# Side-chain substitutions in a nanobody against YoeB

The target is the endoribonuclease YoeB from Acaryochloris.

Target sequence: MSKRKSNISDQPLTVFRRYANLSPQFREDLKALAQTEPKLYDRTWVIIDNTLEDPFKGIGKPEPLKHIGSDIWSRRLSHEHRIVYVVRDERIDFIQAKYHY

Starting nanobody, numbered sequentially along the chain: QVQLVESGGGMVQPGGSLRLSCAASGFILSDYIMSWVRRAPGKGPEWVSTILGRIGVTSYADSVKGRFTISRDNAKNTLYLQMNSLKPEDTALYYCARIDWINGKPEYSHWGQGTQVTVSS

Modelled complex:
């Protein structure tokens, strides 16, 4: 018999611990995707939400970019594009979503 | 042509400070992810610090956090590394590196000749 009775204290204290900070470059990338790649635009928002839930697991094969930073991560948006983000204590900085170079 | 030229290295006593510079030409520095990487004698490359995005989000290796500061001056198209409280372990050839996306992965694509930092009494 489980000792625990279901009550308010069993619920998660918070659902989202971090907020999204969308950089100017990331916003430009979203605008470009909305114009030319609407499926990737939609997928970008799915990945943003998933990243806020767990920055280290989930959609897009999250990968630490250790050779350029200990807190810098990427997720695959398409064969050509990756979402690059930086994990902070209270927020996630979304840097870019498209290959530009 | 893309060019990166590091300067500002030299010999300094433990506890001292140096400011490294990296003059960039052929591209707009703030459009790229930029890193400082160092190579100590007999060792492979070690990541030091990275600056990302137009607002300049920064990241540091644990070994330099609190002592080194990466920054840039977009008007001069120049990247900096302010190094304080230097230790003998910081002795290395310091490179400024640009990150490009090659085959969908971020890679160090361009770097300069490096500038030597030597910390000894």
């Amino acid at each position: 018999m489980s000792k625990r009775k279901s009550n308010i204290s069993d619920q998660p204290l918070t659902v989202f611990r971090r907020y999204a900070n969308l950089s100017p470059q990331f916003r430009e990338d979203l605008k470009a995707l909305a114009q030319t790649e609407p499926k990737l635009y939609d997928r970008t928002w799915v990945i943003i939400d998933n990243t806020l839930e767990d920055p280290f697991k989930g959609i897009g094969k999250p990968e630490p970019l250790k050779h350029i930073g200990s807190d810098i991560w990427s997720r695959r948006l398409s064969h050509e594009h990756r979402i690059v983000y930086v994990v902070r204590d209270e927020r996630i900085d979304f840097i870019q979503a498209k290959y530009h170079y | 042509q893309v060019q990166l030229v590091e300067s500002g290295g030299g010999m300094v006593q433990p506890g001292g400070s140096l400011r490294l510079s990296c003059a960039a030409s052929g591209f707009i520095l703030s459009d790229y992810i930029m890193s400082w990487v160092r190579r100590a004698p007999g060792k492979g490359p070690e990541w030091v610090s990275t600056i990302l995005g137009r607002i300049g989000v920064t990241s540091y290796a644990d070994s330099v956090k609190g002592r080194f500061t990466i920054s840039r001056d977009n008007a001069k198209n120049t990247l900096y590394l302010q190094m304080n409280s230097l230790k003998p372990e910081d002795t290395a050839l310091y490179y400024c590196a640009r990150i490009d996306w090659i085959n969908g992965k971020p890679e160090y694509s361009h770097w300069g000749q490096g500038t030597q930092v030597t910390v000894s009494s």

All structures here are predicted, and every change in binding comes from a computational model's assessment of them rather than from measurement.

## CDR1 and the target's C-terminus

Round 1 makes the substitution D31N in CDR1. By the model's reckoning, the variant binds about as well as the starting design, which remains the reference, the best design so far. The binder's Asp31 has a backbone hydrogen bond to target Tyr101, whereas Asn31 makes no lasting contact. Neither that bond nor the negative charge seems to count for much.

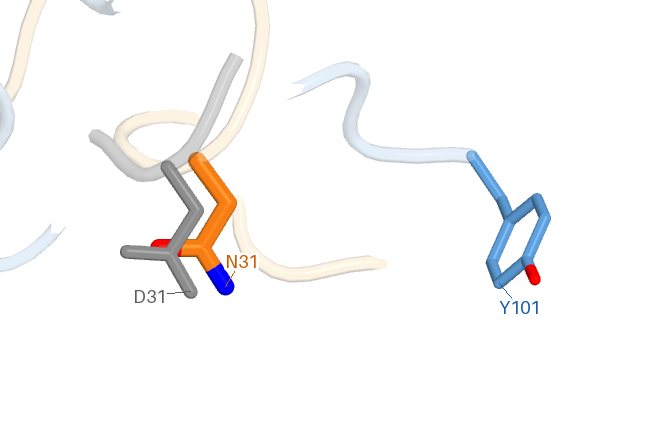
D31N beside target Tyr101, with the old side chain in gray, the new one in orange and the target in blue. In every panel, a dashed line is a polar contact in that particular model; the text follows the consensus of the predictions, so the two can differ.

Round 2 introduces Y32F, also in CDR1, and what you get is no real shift in predicted binding. Tyr32 rests against target Tyr101, but Phe32, lacking the hydroxyl, only grazes it. The binder's Leu52 also loses contact with target Ile95. Both losses appear affordable, and the reference stays.

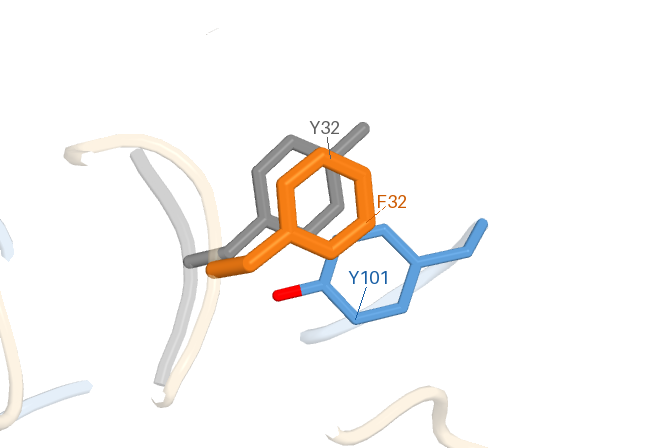
Y32F shown with target Tyr101.

## Across the three binding loops

Round 3 combines D31L and S35W in CDR1 with G104I in CDR3. Predicted binding trails that of the reference by a wide margin. In the reference, the backbones of Asp31 and Gly104 hydrogen-bond to target Tyr101 and Arg82 respectively, and Ser35 brushes target Ile68. The variant cannot be placed reliably on the target, so there are no new contacts to interpret. Replacing two tiny residues with bulky ones may cause crowding, but no single substitution can be blamed.

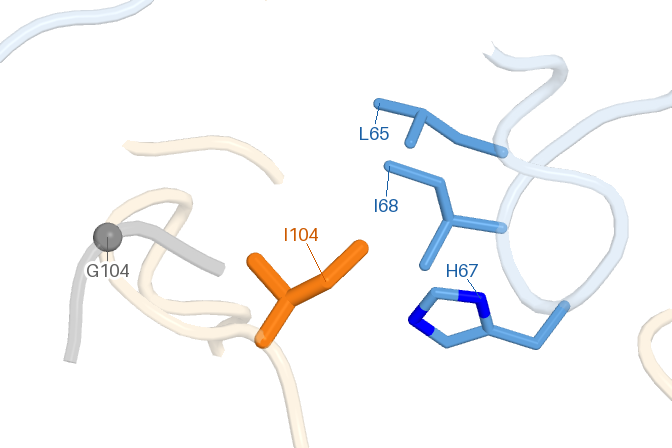
G104I with target Leu65, His67 and Ile68, the variant superimposed on the earlier design's pose.

In round 4, when Y32K in CDR1, T58A in CDR2 and Y108F in CDR3 enter the reference, modelled binding holds steady, and none is kept. Lys32 retains little of the tyrosine's contact with target Tyr101. Ala58 still hydrogen-bonds to target Arg88, since that bond uses the binder's backbone. Phe108 loses the hydrogen bond to the backbone of target His67 but still lies against His67 and Ile68, suggesting that the ring matters more than its hydroxyl.

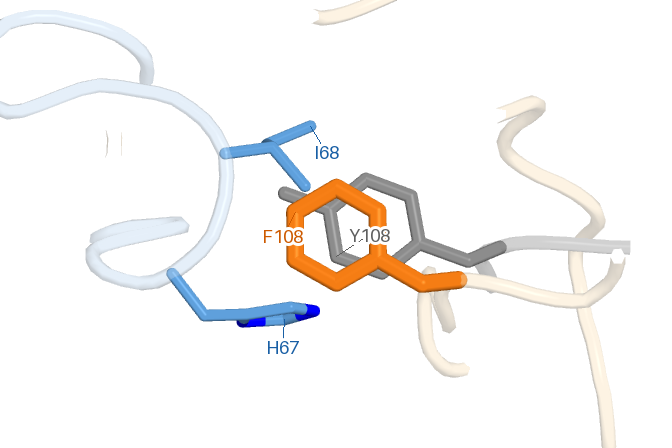
Y108F shown with target His67 and Ile68.

Round 5 tries D31E in CDR1, and the model rates the variant about as good a binder as the reference, which stays. Glutamate carries the same charge on a longer side chain, yet the backbone bond to target Tyr101 disappears and no stable contact replaces it. Again, that bond looks dispensable.

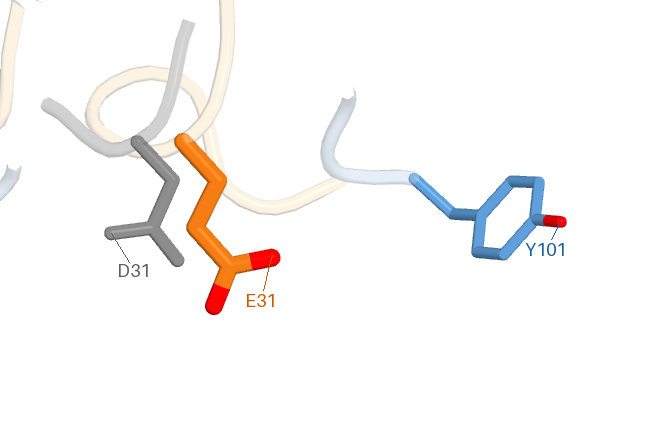
D31E shown with target Tyr101.

## CDR2 and the target's strands

Round 6 introduces L52M, and the result is essentially no shift in expected binding. The binder's Leu52 sits against Ile72 and Ile95 on the target's strands. Flexible Met52 keeps both and also reaches target Val86. Either hydrophobic side chain seems to suit this patch, and an extra contact need not bring a gain. Leucine stays.

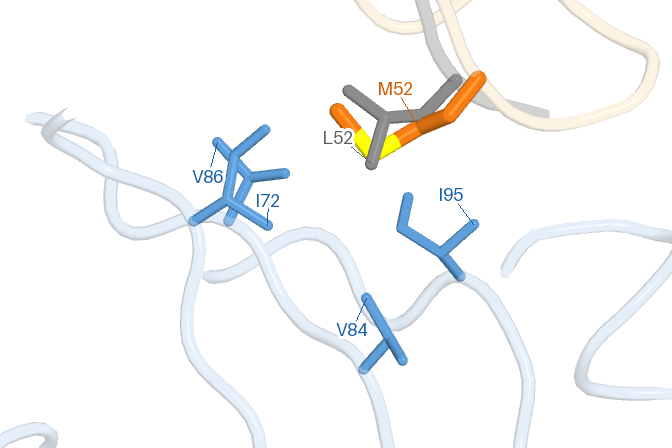
L52M among target Ile72, Val84, Val86 and Ile95.

Round 7 makes I55S in the same loop. Predicted binding surpasses that of the reference, and this variant takes its place. Ile55 leans on target Pro24, while the smaller Ser55 meets target Ile95 instead. Shedding a bulky, branched side chain may let the loop settle more comfortably, though the exchange of partners does not by itself explain the gain.

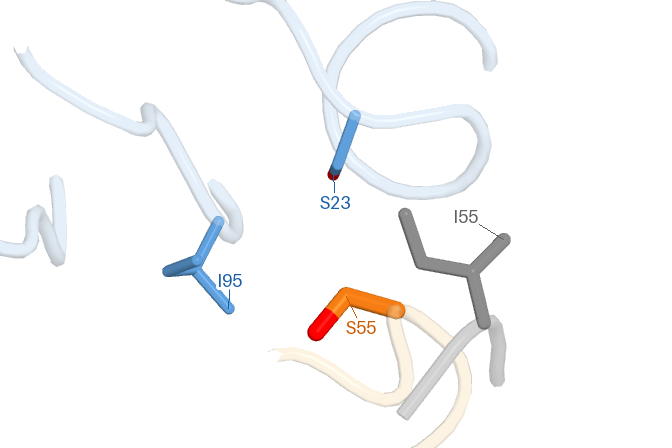
I55S with target Ser23 and Ile95, the old binder superimposed on the new pose.

## CDR2 and CDR3 at the target's loops and helix

In round 8, when K105R is introduced into CDR3, computed binding holds steady, so the reference is unchanged. Both lysine and arginine form a salt bridge with target Glu63. Arg105 also brings its positive charge near target Arg82, a potential repulsion that carries no evident net cost.

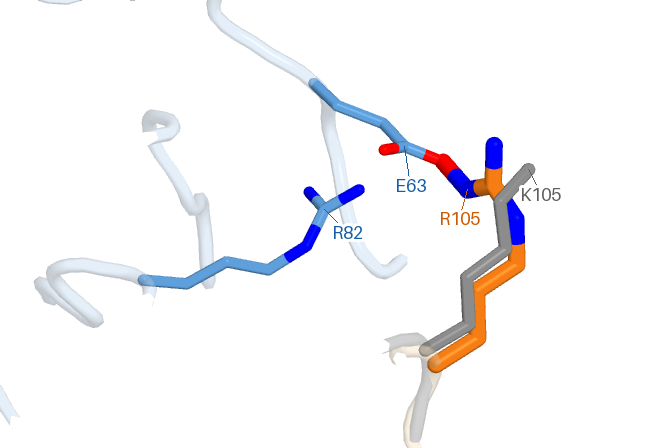
K105R shown with target Glu63 and Arg82.

Round 9 joins T50W in CDR2 to E107D and Y108N in CDR3. By the model's reckoning, this is a far weaker binder than the reference. Beforehand, the binder's Thr50 hydrogen-bonds to the backbone of target Ile68 and touches Ile72, while its Glu107 skims target His67 and its Tyr108 covers His67 and Ile68. Afterwards, no trustworthy binding arrangement emerges. Tryptophan may be too large for the threonine's place, and losing the ring at 108 may add to the damage, but the effects cannot be separated.

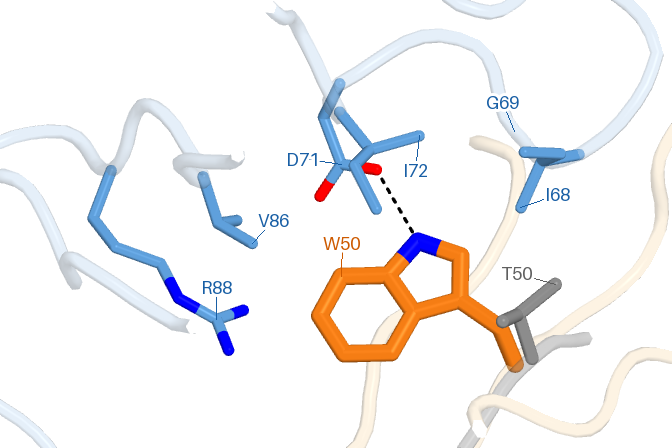
T50W with target Ile68, Gly69, Asp71, Ile72, Val86 and Arg88.

Round 10 introduces R54P in CDR2 with K105R and S109A in CDR3, and what you get is a decline in predicted binding. Arg54 hydrogen-bonds to Gln25 and forms a salt bridge with Glu28 on a target helix, whereas Pro54 scarcely reaches Gln25. Arg105 behaves as before, and position 109 has no regular partner in either form. Elsewhere, binder Val57 gains contact with target Val86, and binder Tyr32 leaves target Tyr101. Since K105R alone is neutral, proline is the likeliest cause, through lost polar bonds or a constrained backbone.

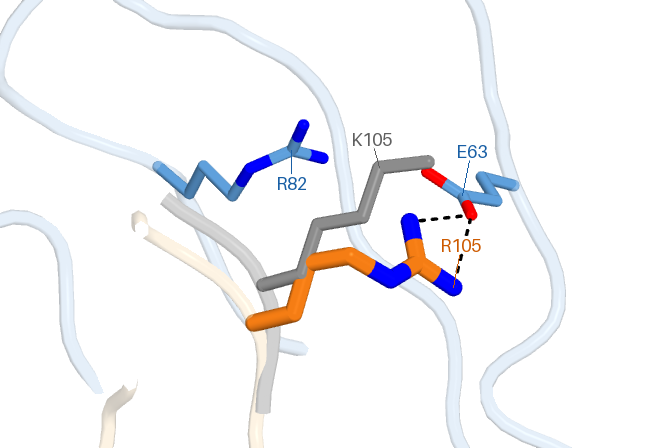
K105R alongside target Glu63 and Arg82.

Round 11 makes Y108Q alone in CDR3. Modelled binding falls short of the reference. Tyr108 hydrogen-bonds to the backbone of target His67 and lies against His67 and Ile68, but Gln108 makes only glancing contact with His67. The binder's Ile33 and Trp101 pick up contacts with target Ile68 and Leu65 respectively, apparently too little to compensate. Together with the tolerated phenylalanine, this points to the value of a broad aromatic surface.

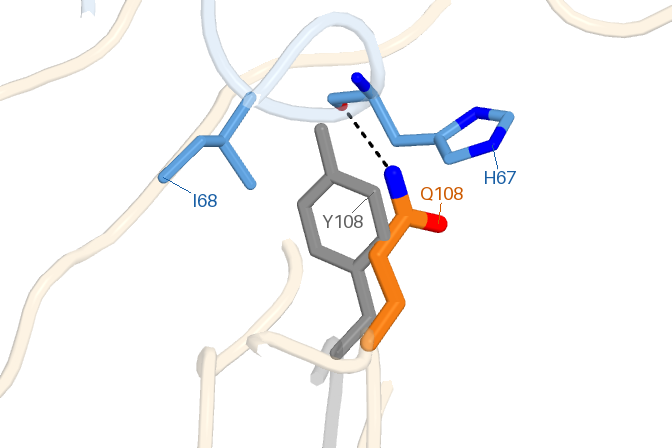
Y108Q shown with target His67 and Ile68.

In round 12, when R54Q is introduced into CDR2, predicted binding declines. Neutral Gln54 cannot form the salt bridge with target Glu28, and the hydrogen bond to target Gln25 fades to a light touch. Binder Tyr32 also loses target Tyr101, and binder Ser59 loses its hydrogen bond to target Asp71. As glutamine lacks proline's backbone constraints, the two results suggest that arginine's reach and charge are useful here.

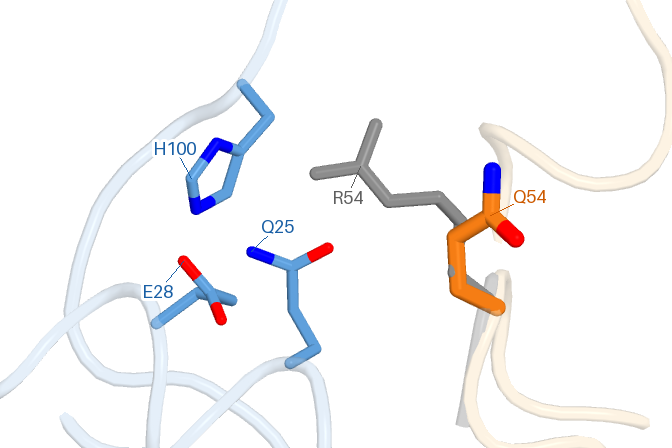
R54Q shown with target Gln25, Glu28 and His100.

## Along CDR3

Round 13 changes three neighbors with N103D, G104Q and K105R. The model judges the variant a stronger binder than the reference, and all three are carried forward. Position 103 has no persistent contact before or after, and Arg105 keeps the bridge to target Glu63 while lying near Arg82. Gln104 retains glycine's backbone bond to target Arg82, adds hydrogen bonds to target Arg76 and the backbone of His79, and rests on Glu80. These additions may help, but glutamine is not tested alone, and the gain belongs to the combination.

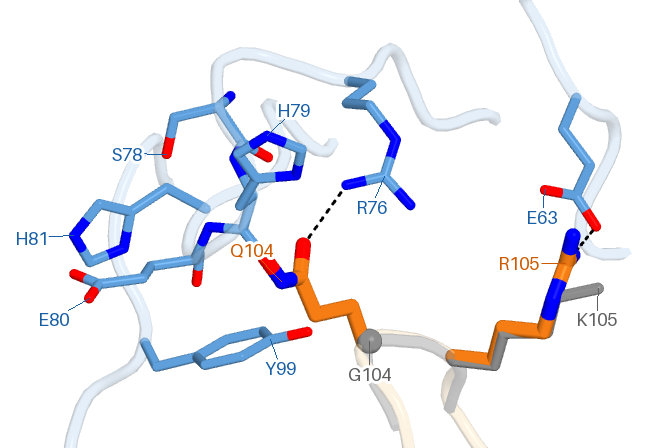
G104Q and K105R with target Glu63, Arg76, Ser78, His79, Glu80, His81 and Tyr99.

Round 14 introduces Y108H, and the result is a drop in computed binding. His108 preserves tyrosine's contact with target His67, including the hydrogen bond to its backbone, but loses target Ile68. Phenylalanine in round 4 keeps Ile68 and gives up the bond with no apparent penalty. The comparison suggests that covering hydrophobic Ile68 is the more important job, one that a smaller, more polar ring does poorly.

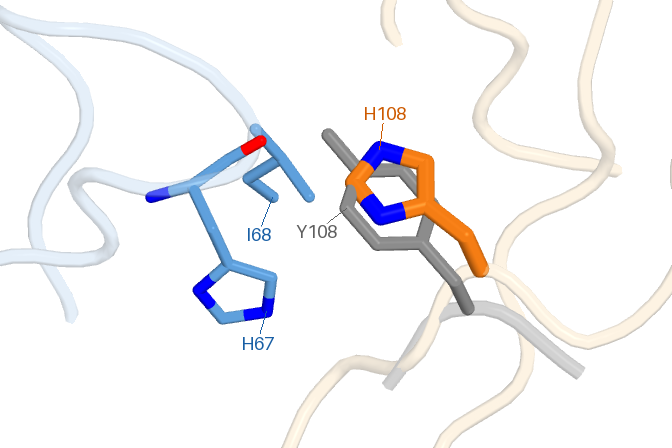
Y108H shown with target His67 and Ile68.

Round 15 makes Q104W. Binding by this variant is predicted to trail that of the reference. Trp104 keeps the backbone bond to target Arg82 and leans on His79, but gives up glutamine's hydrogen bonds to target Arg76 and His79 and its contact with Glu80. A large, rigid, mostly nonpolar ring is probably a poor fit among these polar residues.

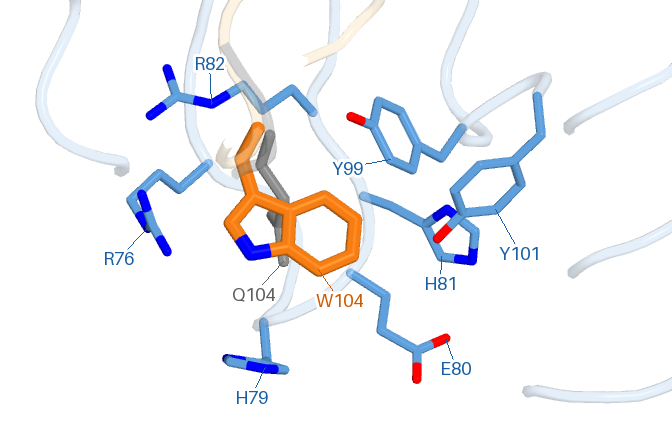
Q104W with target Arg76, His79, Glu80, His81, Arg82, Tyr99 and Tyr101.

## CDR1 and its neighboring loops

In round 16, when I33Y is introduced into CDR1, predicted binding improves greatly, and the variant becomes the reference. Ile33 touches only target Ile68. Tyr33 keeps that contact, extends across Val84, Ile95 and Gln96 on the target's strands, and hydrogen-bonds to Gln96. Tyrosine seems well matched to this site, with a ring to cover hydrophobic surface beyond isoleucine's reach and a hydroxyl for the polar residue beside it.

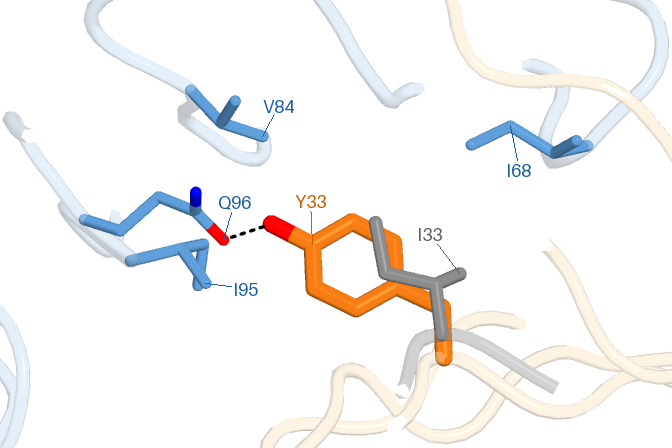
I33Y among target Ile68, Val84, Ile95 and Gln96.

Round 17 combines I28K in CDR1, V57I in CDR2 and Q104G in CDR3. By the model's reckoning, the variant binds about as well as the reference, which is retained. Position 28 has no stable target contact either way, and Ile57 meets target Asp93 and Ile95 just as valine does. Gly104 loses target His79 and Glu80 but keeps the backbone bond to Arg82. Either the glutamine side chain contributes less than its contacts suggest, or the other substitutions offset its loss.

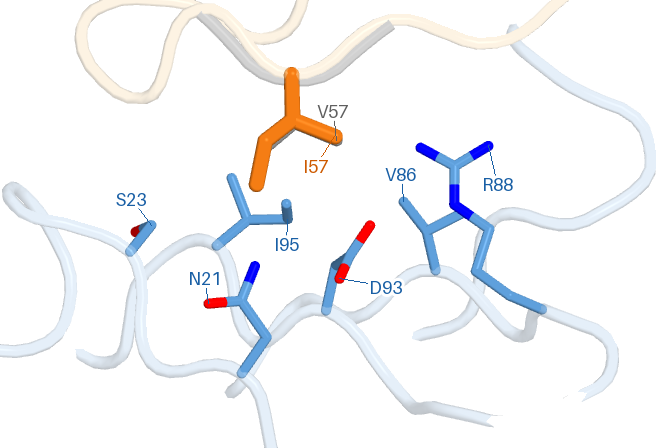
V57I with target Asn21, Ser23, Val86, Arg88, Asp93 and Ile95.

Round 18 introduces D31N into CDR1 of the current reference, and what you get is no appreciable shift in modelled binding. Neither Asp31 nor Asn31 holds on to the target in this background, so there is presumably little to gain or lose. Aspartate stays.

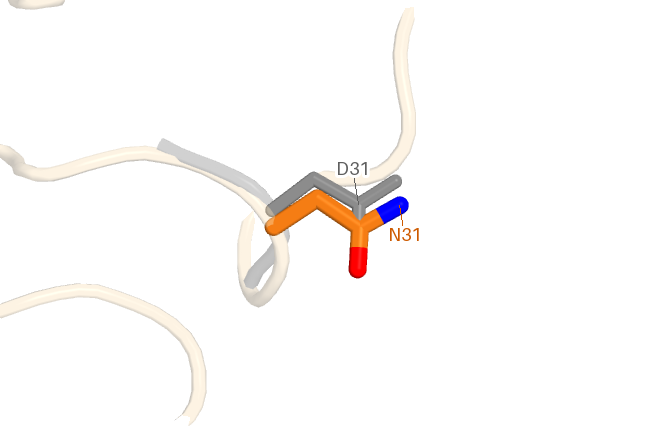
D31N, with no target residue near enough to be drawn.

## The whole interface

The best design overall carries I33Y, I55S, N103D, G104Q and K105R. It is predicted to bind far better than the starting design, and its interface is modelled with confidence.

Final sequence: QVQLVESGGGMVQPGGSLRLSCAASGFILSDYYMSWVRRAPGKGPEWVSTILGRSGVTSYADSVKGRFTISRDNAKNTLYLQMNSLKPEDTALYYCARIDWIDQRPEYSHWGQGTQVTVSS

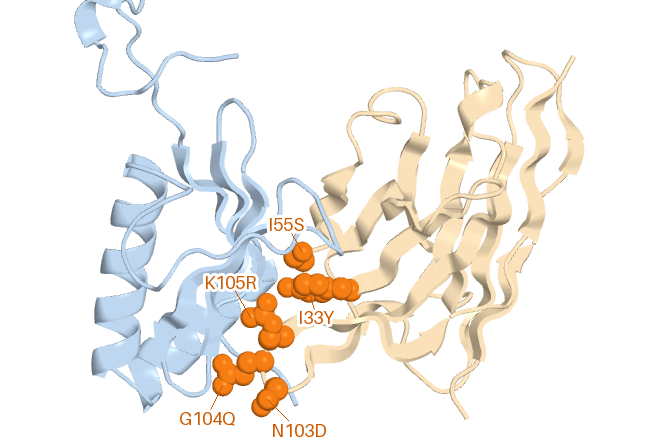
The final complex, with the target in pale blue, the binder in pale orange and the side chains that differ from the start as orange spheres.

The predictions favor a binder that surrounds target Ile68 and covers the nearby hydrophobic strands. Tyrosine at binder position 33 gives the largest gain from a single substitution, and position 108 calls for tyrosine or, apparently, phenylalanine. The binder's Trp47, Thr50, Ile99 and Pro106 also gather around Ile68, and its Trp101 covers target Val84 and Tyr99, though none of these is varied alone. Hydrophobic side chains fit at binder positions 52 and 57, with some freedom of shape.

Among the binder's polar residues, the predictions favor arginine at 54, facing target Gln25 and Glu28, although only the Gln25 bond persists in the final model. They also favor a small serine at 55 and the combination of Asp103, Gln104 and Arg105, with the positive charge at 105 pairing with target Glu63. Positions 31 and 32 tolerate several substitutions without benefit.

The changes to avoid, on these predictions, are glutamine or histidine at 108, loss of the arginine at 54, and tryptophan at 104. Combinations that put bulky side chains in place of small ones, at 35 and 104 or at 50, fare worst, although the share of each substitution remains unknown.